# Tuning an antibody against the acetolactate synthase small subunit

The starting design was an antibody Fv set against strands, loops and helices of the bacterial acetolactate synthase small subunit.

Target: MSKHTLSVLVEDKPSALTRITALFSRRGFNIDSLAVAPAEVGGFSRVTLVVDEDDSALDQVTKQLEKLINVLSVTEVGRARPETVYASVAD

Starting design: VH: EVKLDETGGGLVQPGRPMKLSCVASGFTFSDEALNWVRQSPEKGLEWVAQILSKSTNYETYYSDSVKGRFTISRDDSKSSVYLQMNNLRAEDMGIYYCTSSEIAIRYWGQGTLVTVSA VL: DVVMTQTPLSLPVSLGDQASISCRSSQSPLHSYGKGVPHWYLQKPGQSPKLLIYKNHNLFSGVPDRFSGSGSGTDFTLKISRVEAEDLGVYFCSQLYGYQVTFGGGTKLEIK

Modelled complex:
């Protein structure tokens, strides 16, 4: 098991956060930490989740998060990639 | 049951103003962002304007085609969203829908027809 | 600006046929970090559009499983495995880019 950081871009609605946390609760996943901030796109929030799970469980939860109608994207932070990761985008 | 009910459309001459209204029910209005989307035979479906919720400070966004002429507003106490349209042009003609949500539009009103004719 | 191009403009079918509608985006949305995922709507005659498929693959509530979405990048397809009379109307794809929703020009599914 290892700690994984997920960045979830989601509509800025109360029900959206509840649906995200309910998904983890239903699966018995423990959330180590959760932070919510306004996203670079207006009307969206960025939810940063740290979970301590194996890669198979992480893949499953990522797929379930991506099916939520209020979730725009799910990204694992800190994995090596060919492309550059932005720190922020102002507009 | 979610309902969005647009009113205020009709015939208007070019250069004149018109105000559209939309009354919503069946959801917590103050939590939702709202759009206006219009439809014409020439251009199909076209997003017009968005207003965010109270928690996002009622921020507004406009398509380039209407920026400076149209103003979206809302009154959460009446569960209503409005579109003030100034200096109407022939290309603004169409059916105007009040809609929900930014990612995928779950709820659409029936629309109100705006006819711009000399 | 993002442009969504649908083909064909008109798709005549017989009931029971398989139907396939294409949607192409001029570019992927930046905030989806390389995943362009469209939504699909059906507008039946005299009605407003209704959501069918969100984020390319997910059927909205009450939508029958003869509808499916596929594709990636900038090229997407809506398929109907066996067309029924209730499926007739105009189909629109859309995509969110920043705060803007962009729609395709529509595809009319009609009887031959």

H: and L: mark heavy- and light-chain residues, numbered sequentially along each chain; unprefixed residues are the target's. Every structure and outcome here came from computational prediction, not experiment.

At the center, H:I103 packed against E11, F44, N70, V71 and L72 and made a backbone hydrogen bond to E11. H:A104, H:R106, L:Y54 and L:F60 surrounded I69, while L:Y54 and L:K55 hydrogen-bonded to the nearby target backbone. H:E32 formed a salt bridge with K13.

## 1. H:D31E/H:L52Y/H:I103R

H:D31 had rested on P14, H:L52 on G42 and G43, and H:I103 in the central patch. The combination was predicted to weaken binding and was dropped. No reliable pose emerged. Arginine may suit that largely nonpolar patch poorly, but its effect was not isolated.

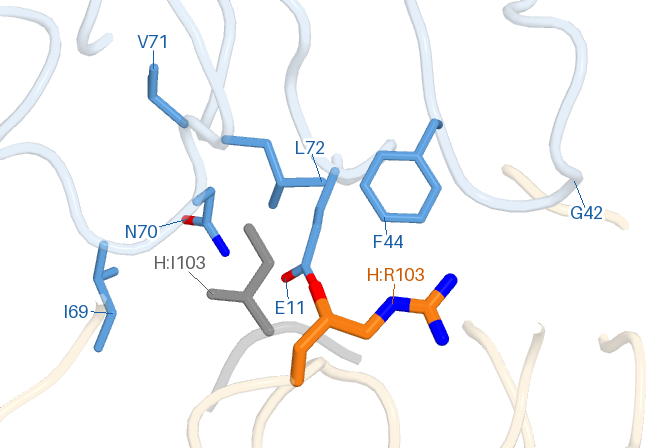
H:I103R near E11, F44 and I69 to L72, with the old side chain gray, the new one orange and target residues blue. Only one of the repeated predictions is pictured each time, with dashes for its possible hydrogen bonds; only those that persist from model to model count as bonds in the text.

## 2. L:H31E

L:H31 had only grazed V41. Glutamate was predicted to be tolerated, without benefit, and was not kept. It found no lasting partner, suggesting a peripheral position, although L:Y54 gained packing against K67.

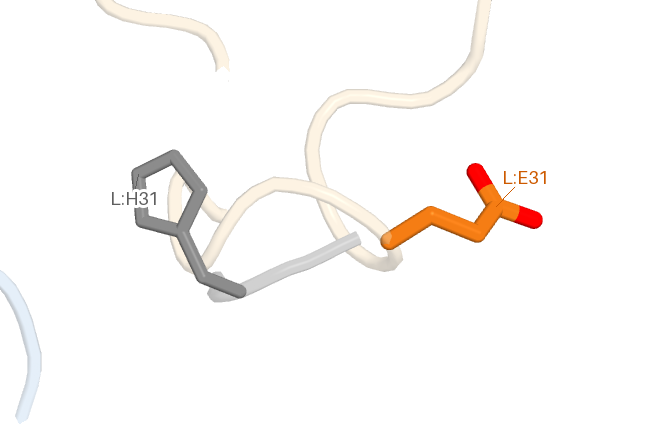
L:H31E, with the old binder laid onto the new pose and no target residue close enough to draw.

## 3. H:A104W

H:A104 had packed against I69. Tryptophan was predicted to be severely damaging, so alanine stayed. The complex could not be modelled with confidence; the large ring probably lacked room among the side chains already around I69.

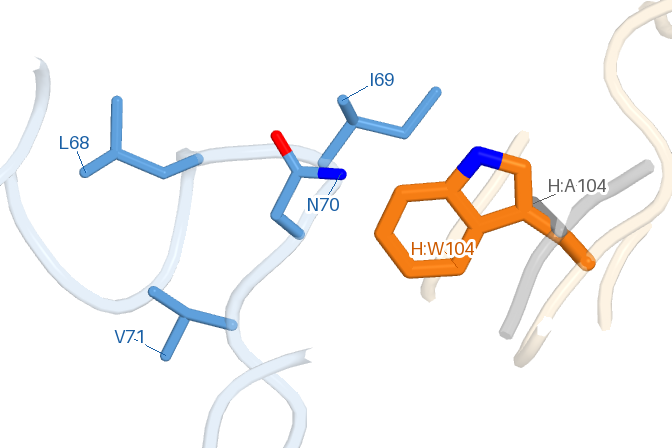
H:A104W beside L68 to V71, with the variant laid onto the earlier design's pose.

## 4. L:H31Y/L:S32G

The old residues had brushed V41 and S73, respectively. Predicted binding was essentially unchanged, and neither mutation was kept. L:Y31 made no consistent contact and L:G32 merely skimmed R46. Elsewhere, H:E32 lost its packing on K13, and H:L52 its packing on G42.

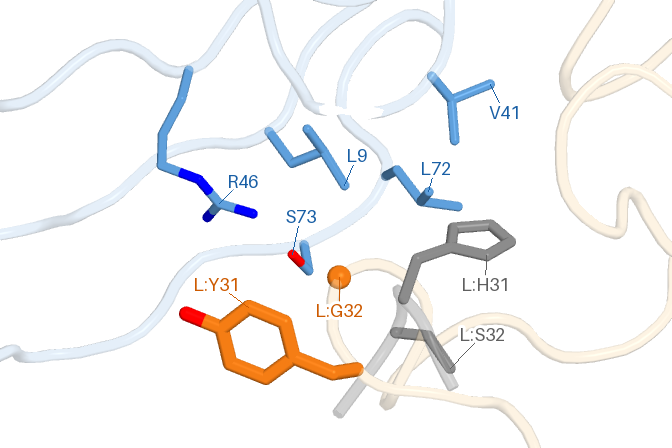
L:H31Y/L:S32G, shown with L9, V41, R46, L72 and S73.

## 5. H:S55R

H:S55, in CDR-H2, had hardly reached D12. Arginine was predicted to strengthen binding, making this the best design so far. It formed a salt bridge with D12. The longer, positive side chain likely exploited a carboxylate that serine had left largely unused.

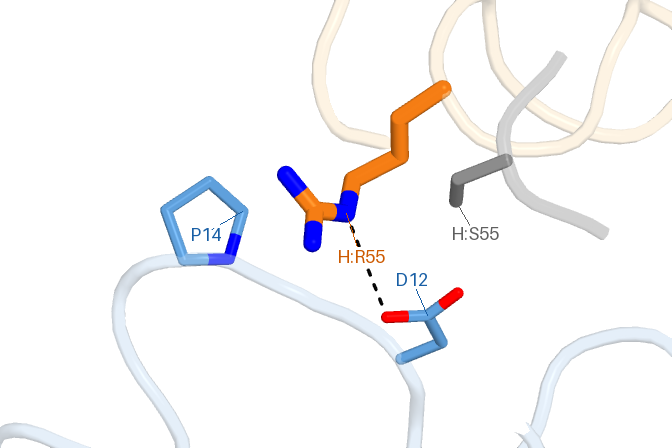
H:S55R beside D12 and P14.

## 6. H:S101P/L:F60L/L:L96A

In the best design so far, H:S101 lightly touched E11 and K13, L:F60 packed on I69, and L:L96 grazed F44. These mutations were predicted to be damaging and were discarded. Without a dependable pose, the cause remained open: proline may have distorted CDR-H3, or the smaller side chains may have loosened packing.

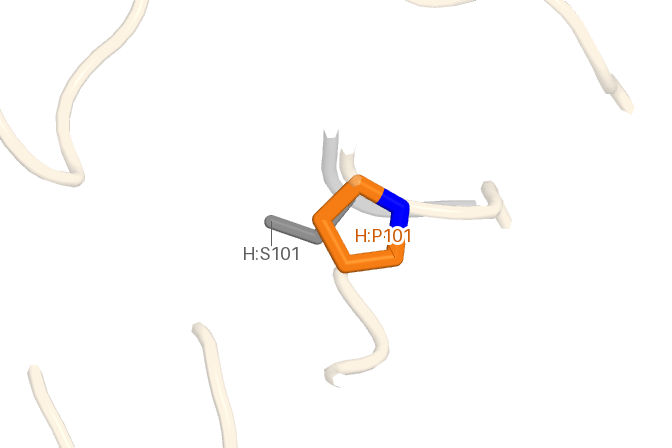
H:S101P, with no target residue close enough to draw.

## 7. H:T56N/L:G98K

H:T56 had packed against D12, and L:G98 had just reached V41. The pair was predicted to be advantageous, and both were carried forward. H:N56 hydrogen-bonded to D12 and the G43 backbone, whereas L:K98 had no stable contact. An amide suits such a polar loop, though the two mutations were never tested separately.

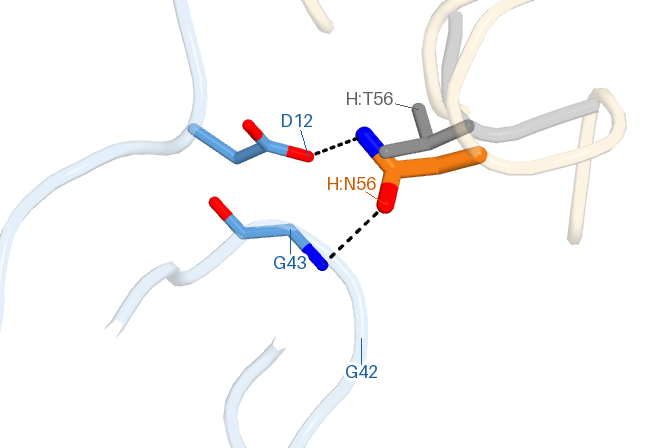
H:T56N beside D12, G42 and G43.

## 8. H:E102G/H:R106K/L:F60Y

H:E102 had formed a salt bridge with K13 but also pressed against the like-charged E11. H:R106 had packed on I69 near the positive R19, and L:F60 also lay on I69. Together, the mutations were predicted to strengthen binding and joined the best design so far.

H:G102 gave up the salt bridge and only brushed E11. H:K106 and L:Y60 both kept I69, with the lysine now near the positive K13. Relief of repulsion at E11 is a plausible explanation, but the credit belongs to the set.

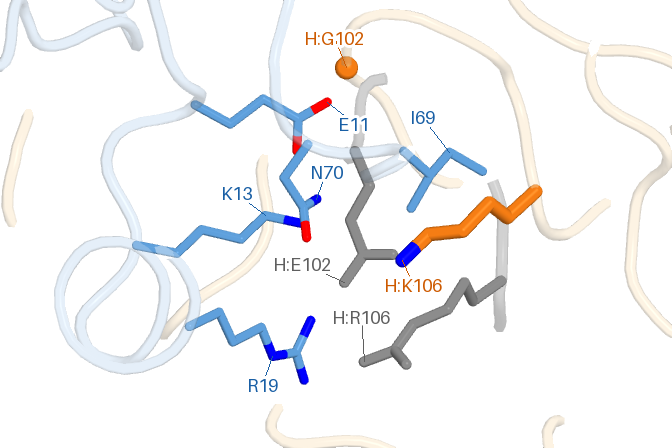
H:R106K and H:E102G, shown with E11, K13, R19, I69 and N70.

## 9. L:Y54A

The framework residue L:Y54 had hydrogen-bonded to the K67 backbone and packed on I69. Alanine was predicted to weaken binding sharply and was rejected. It still touched I69 but lost the hydrogen bond. L:N58 picked up a bond to the same backbone without rescuing the design, suggesting that tyrosine's ring mattered too.

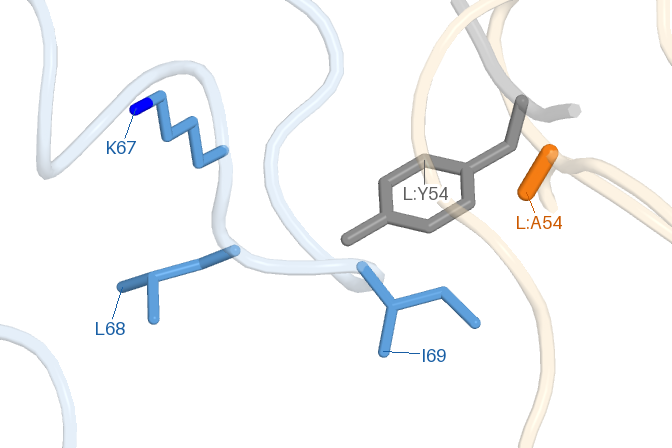
L:Y54A beside K67, L68 and I69.

## 10. L:Y33N

L:Y33 had packed against V41. The mutation was predicted to be neutral, and tyrosine was retained. Asparagine only skimmed S73, so the V41 contact apparently contributed little.

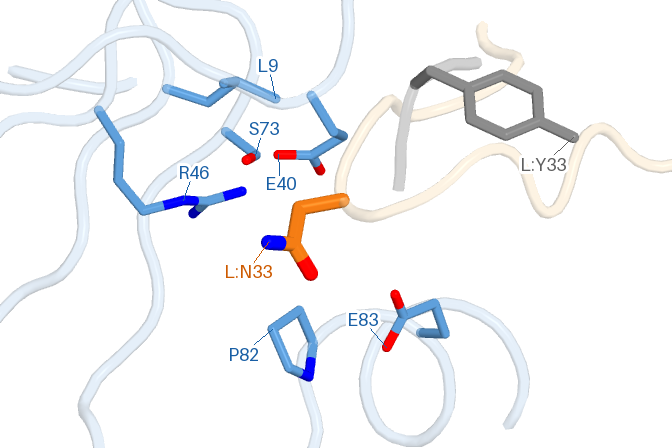
L:Y33N near L9, E40, R46 and S73, with the old binder laid onto the new pose.

## 11. H:G102N/L:Y54G

H:G102 had grazed E11, while L:Y54 engaged K67 and I69. This design was predicted to be highly damaging to binding and was set aside. It yielded no trustworthy pose. Given design 9, losing the tyrosine could suffice as an explanation, leaving the effect of H:N102 unknown.

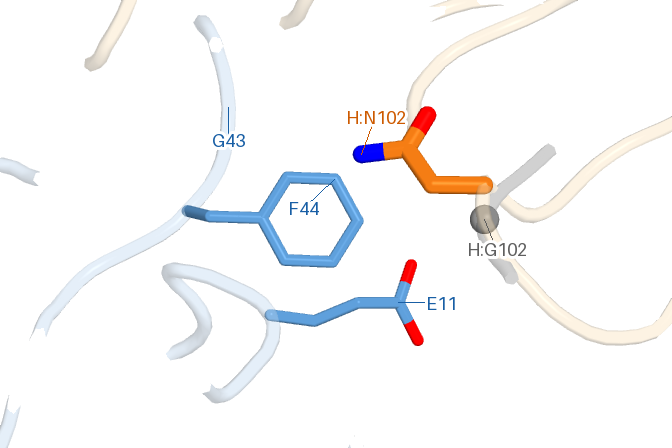
H:G102N, shown with E11, G43 and F44.

## 12. H:L52Y/L:Y54V

H:L52 had rested on G42, and L:Y54 still held K67 and I69. The pair was predicted to weaken binding greatly and was not adopted. H:Y52 packed on G42 and G43 and hydrogen-bonded to the G42 backbone, and L:L96 gained packing on F44. L:V54, however, kept I69 without the K67 bond. As with alanine, the missing tyrosine was the likely cost; added contacts elsewhere did not offset it.

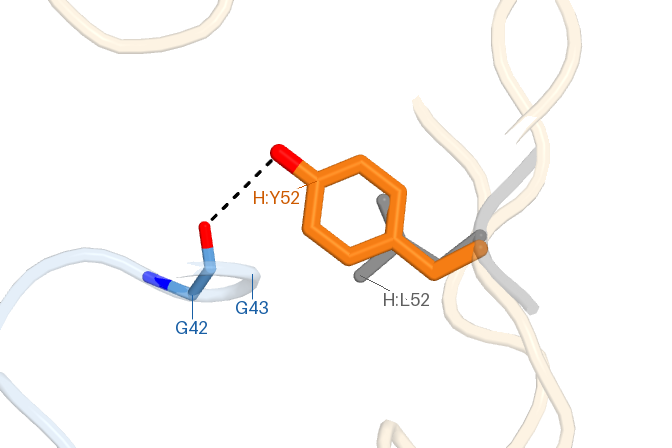
H:L52Y beside G42 and G43.

## 13. L:H31Q

L:H31 by now had no persistent target contact. Glutamine was predicted to be tolerated but brought no gain, so histidine remained. It also found no partner, consistent with the indifference to glutamate and tyrosine here.

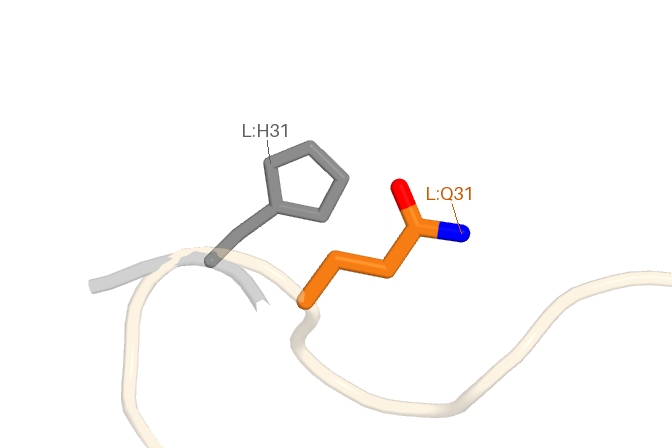
L:H31Q, with no target residue close enough to draw.

## 14. H:D31Y/H:R55K/L:K55F

H:D31 had packed on P14, H:R55 had paired with D12, and L:K55 had hydrogen-bonded to the backbone of E66, L68 and V71. The mutations were predicted to weaken binding and were left behind.

H:Y31 kept P14 and H:K55 kept the salt bridge, but L:F55 only grazed its surroundings. Phenylalanine cannot donate hydrogen bonds to backbone carbonyls as lysine can, making it the likeliest, though unisolated, cause. New contacts from L:K35 to E66 and H:A104 to I69 did not compensate.

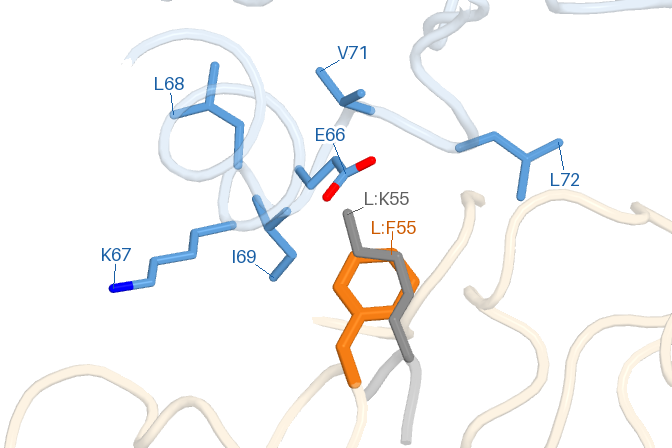
L:K55F beside E66 to I69, V71 and L72.

## 15. H:I103V

H:I103 had occupied the central patch throughout. Valine was predicted to be advantageous and was kept. It preserved the backbone bond to E11 and packing on E11, F44, N70 and L72, but lost V71. H:L52 gained G43, while L:Y99 lost V41. A slightly smaller side chain may have seated better, but the contacts do not explain the gain.

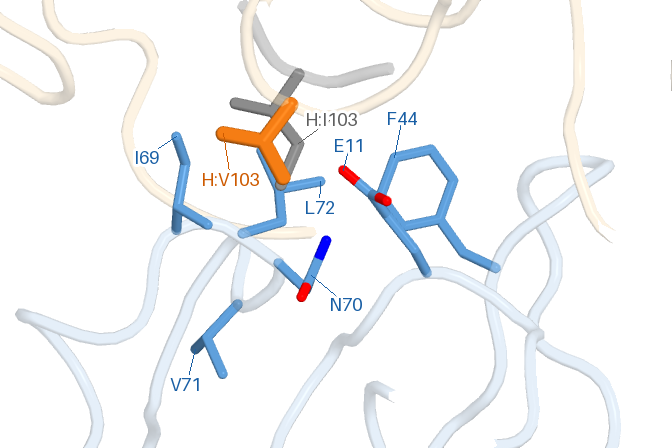
H:I103V, shown with E11, F44 and I69 to L72.

## What this target wants

Design 15 was the best overall, combining H:S55R/H:T56N/H:E102G/H:I103V/H:R106K/L:F60Y/L:G98K. It was predicted to bind far more strongly than the start, with a confidently modelled interface.

Final design: VH: EVKLDETGGGLVQPGRPMKLSCVASGFTFSDEALNWVRQSPEKGLEWVAQILSKRNNYETYYSDSVKGRFTISRDDSKSSVYLQMNNLRAEDMGIYYCTSSGVAIKYWGQGTLVTVSA VL: DVVMTQTPLSLPVSLGDQASISCRSSQSPLHSYGKGVPHWYLQKPGQSPKLLIYKNHNLYSGVPDRFSGSGSGTDFTLKISRVEAEDLGVYFCSQLYKYQVTFGGGTKLEIK

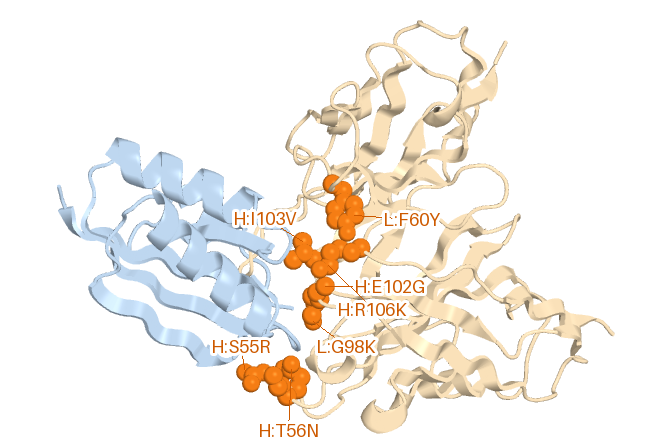
The final complex, with the target pale blue, the binder pale orange and side chains that differ from the start as orange spheres.

The predictions favor a compact, branched nonpolar residue at H:103 against F44 and L72, with its backbone bonded to E11. Around I69 and the neighboring backbone, they favor tyrosine at L:54, an aromatic ring at L:60 and, less certainly, lysine at L:55. D12 suits a positive charge at H:55 and probably an amide at H:56. Glycine at H:102 seems preferable to an acid beside E11, although it was favored only in combination.

The predictions argue against shrinking L:Y54, putting a bulky ring at H:104 and, more tentatively, placing arginine at H:103 or removing the hydrogen-bond donor at L:55. The substitutions tried at L:31 to L:33 offered no predicted gain.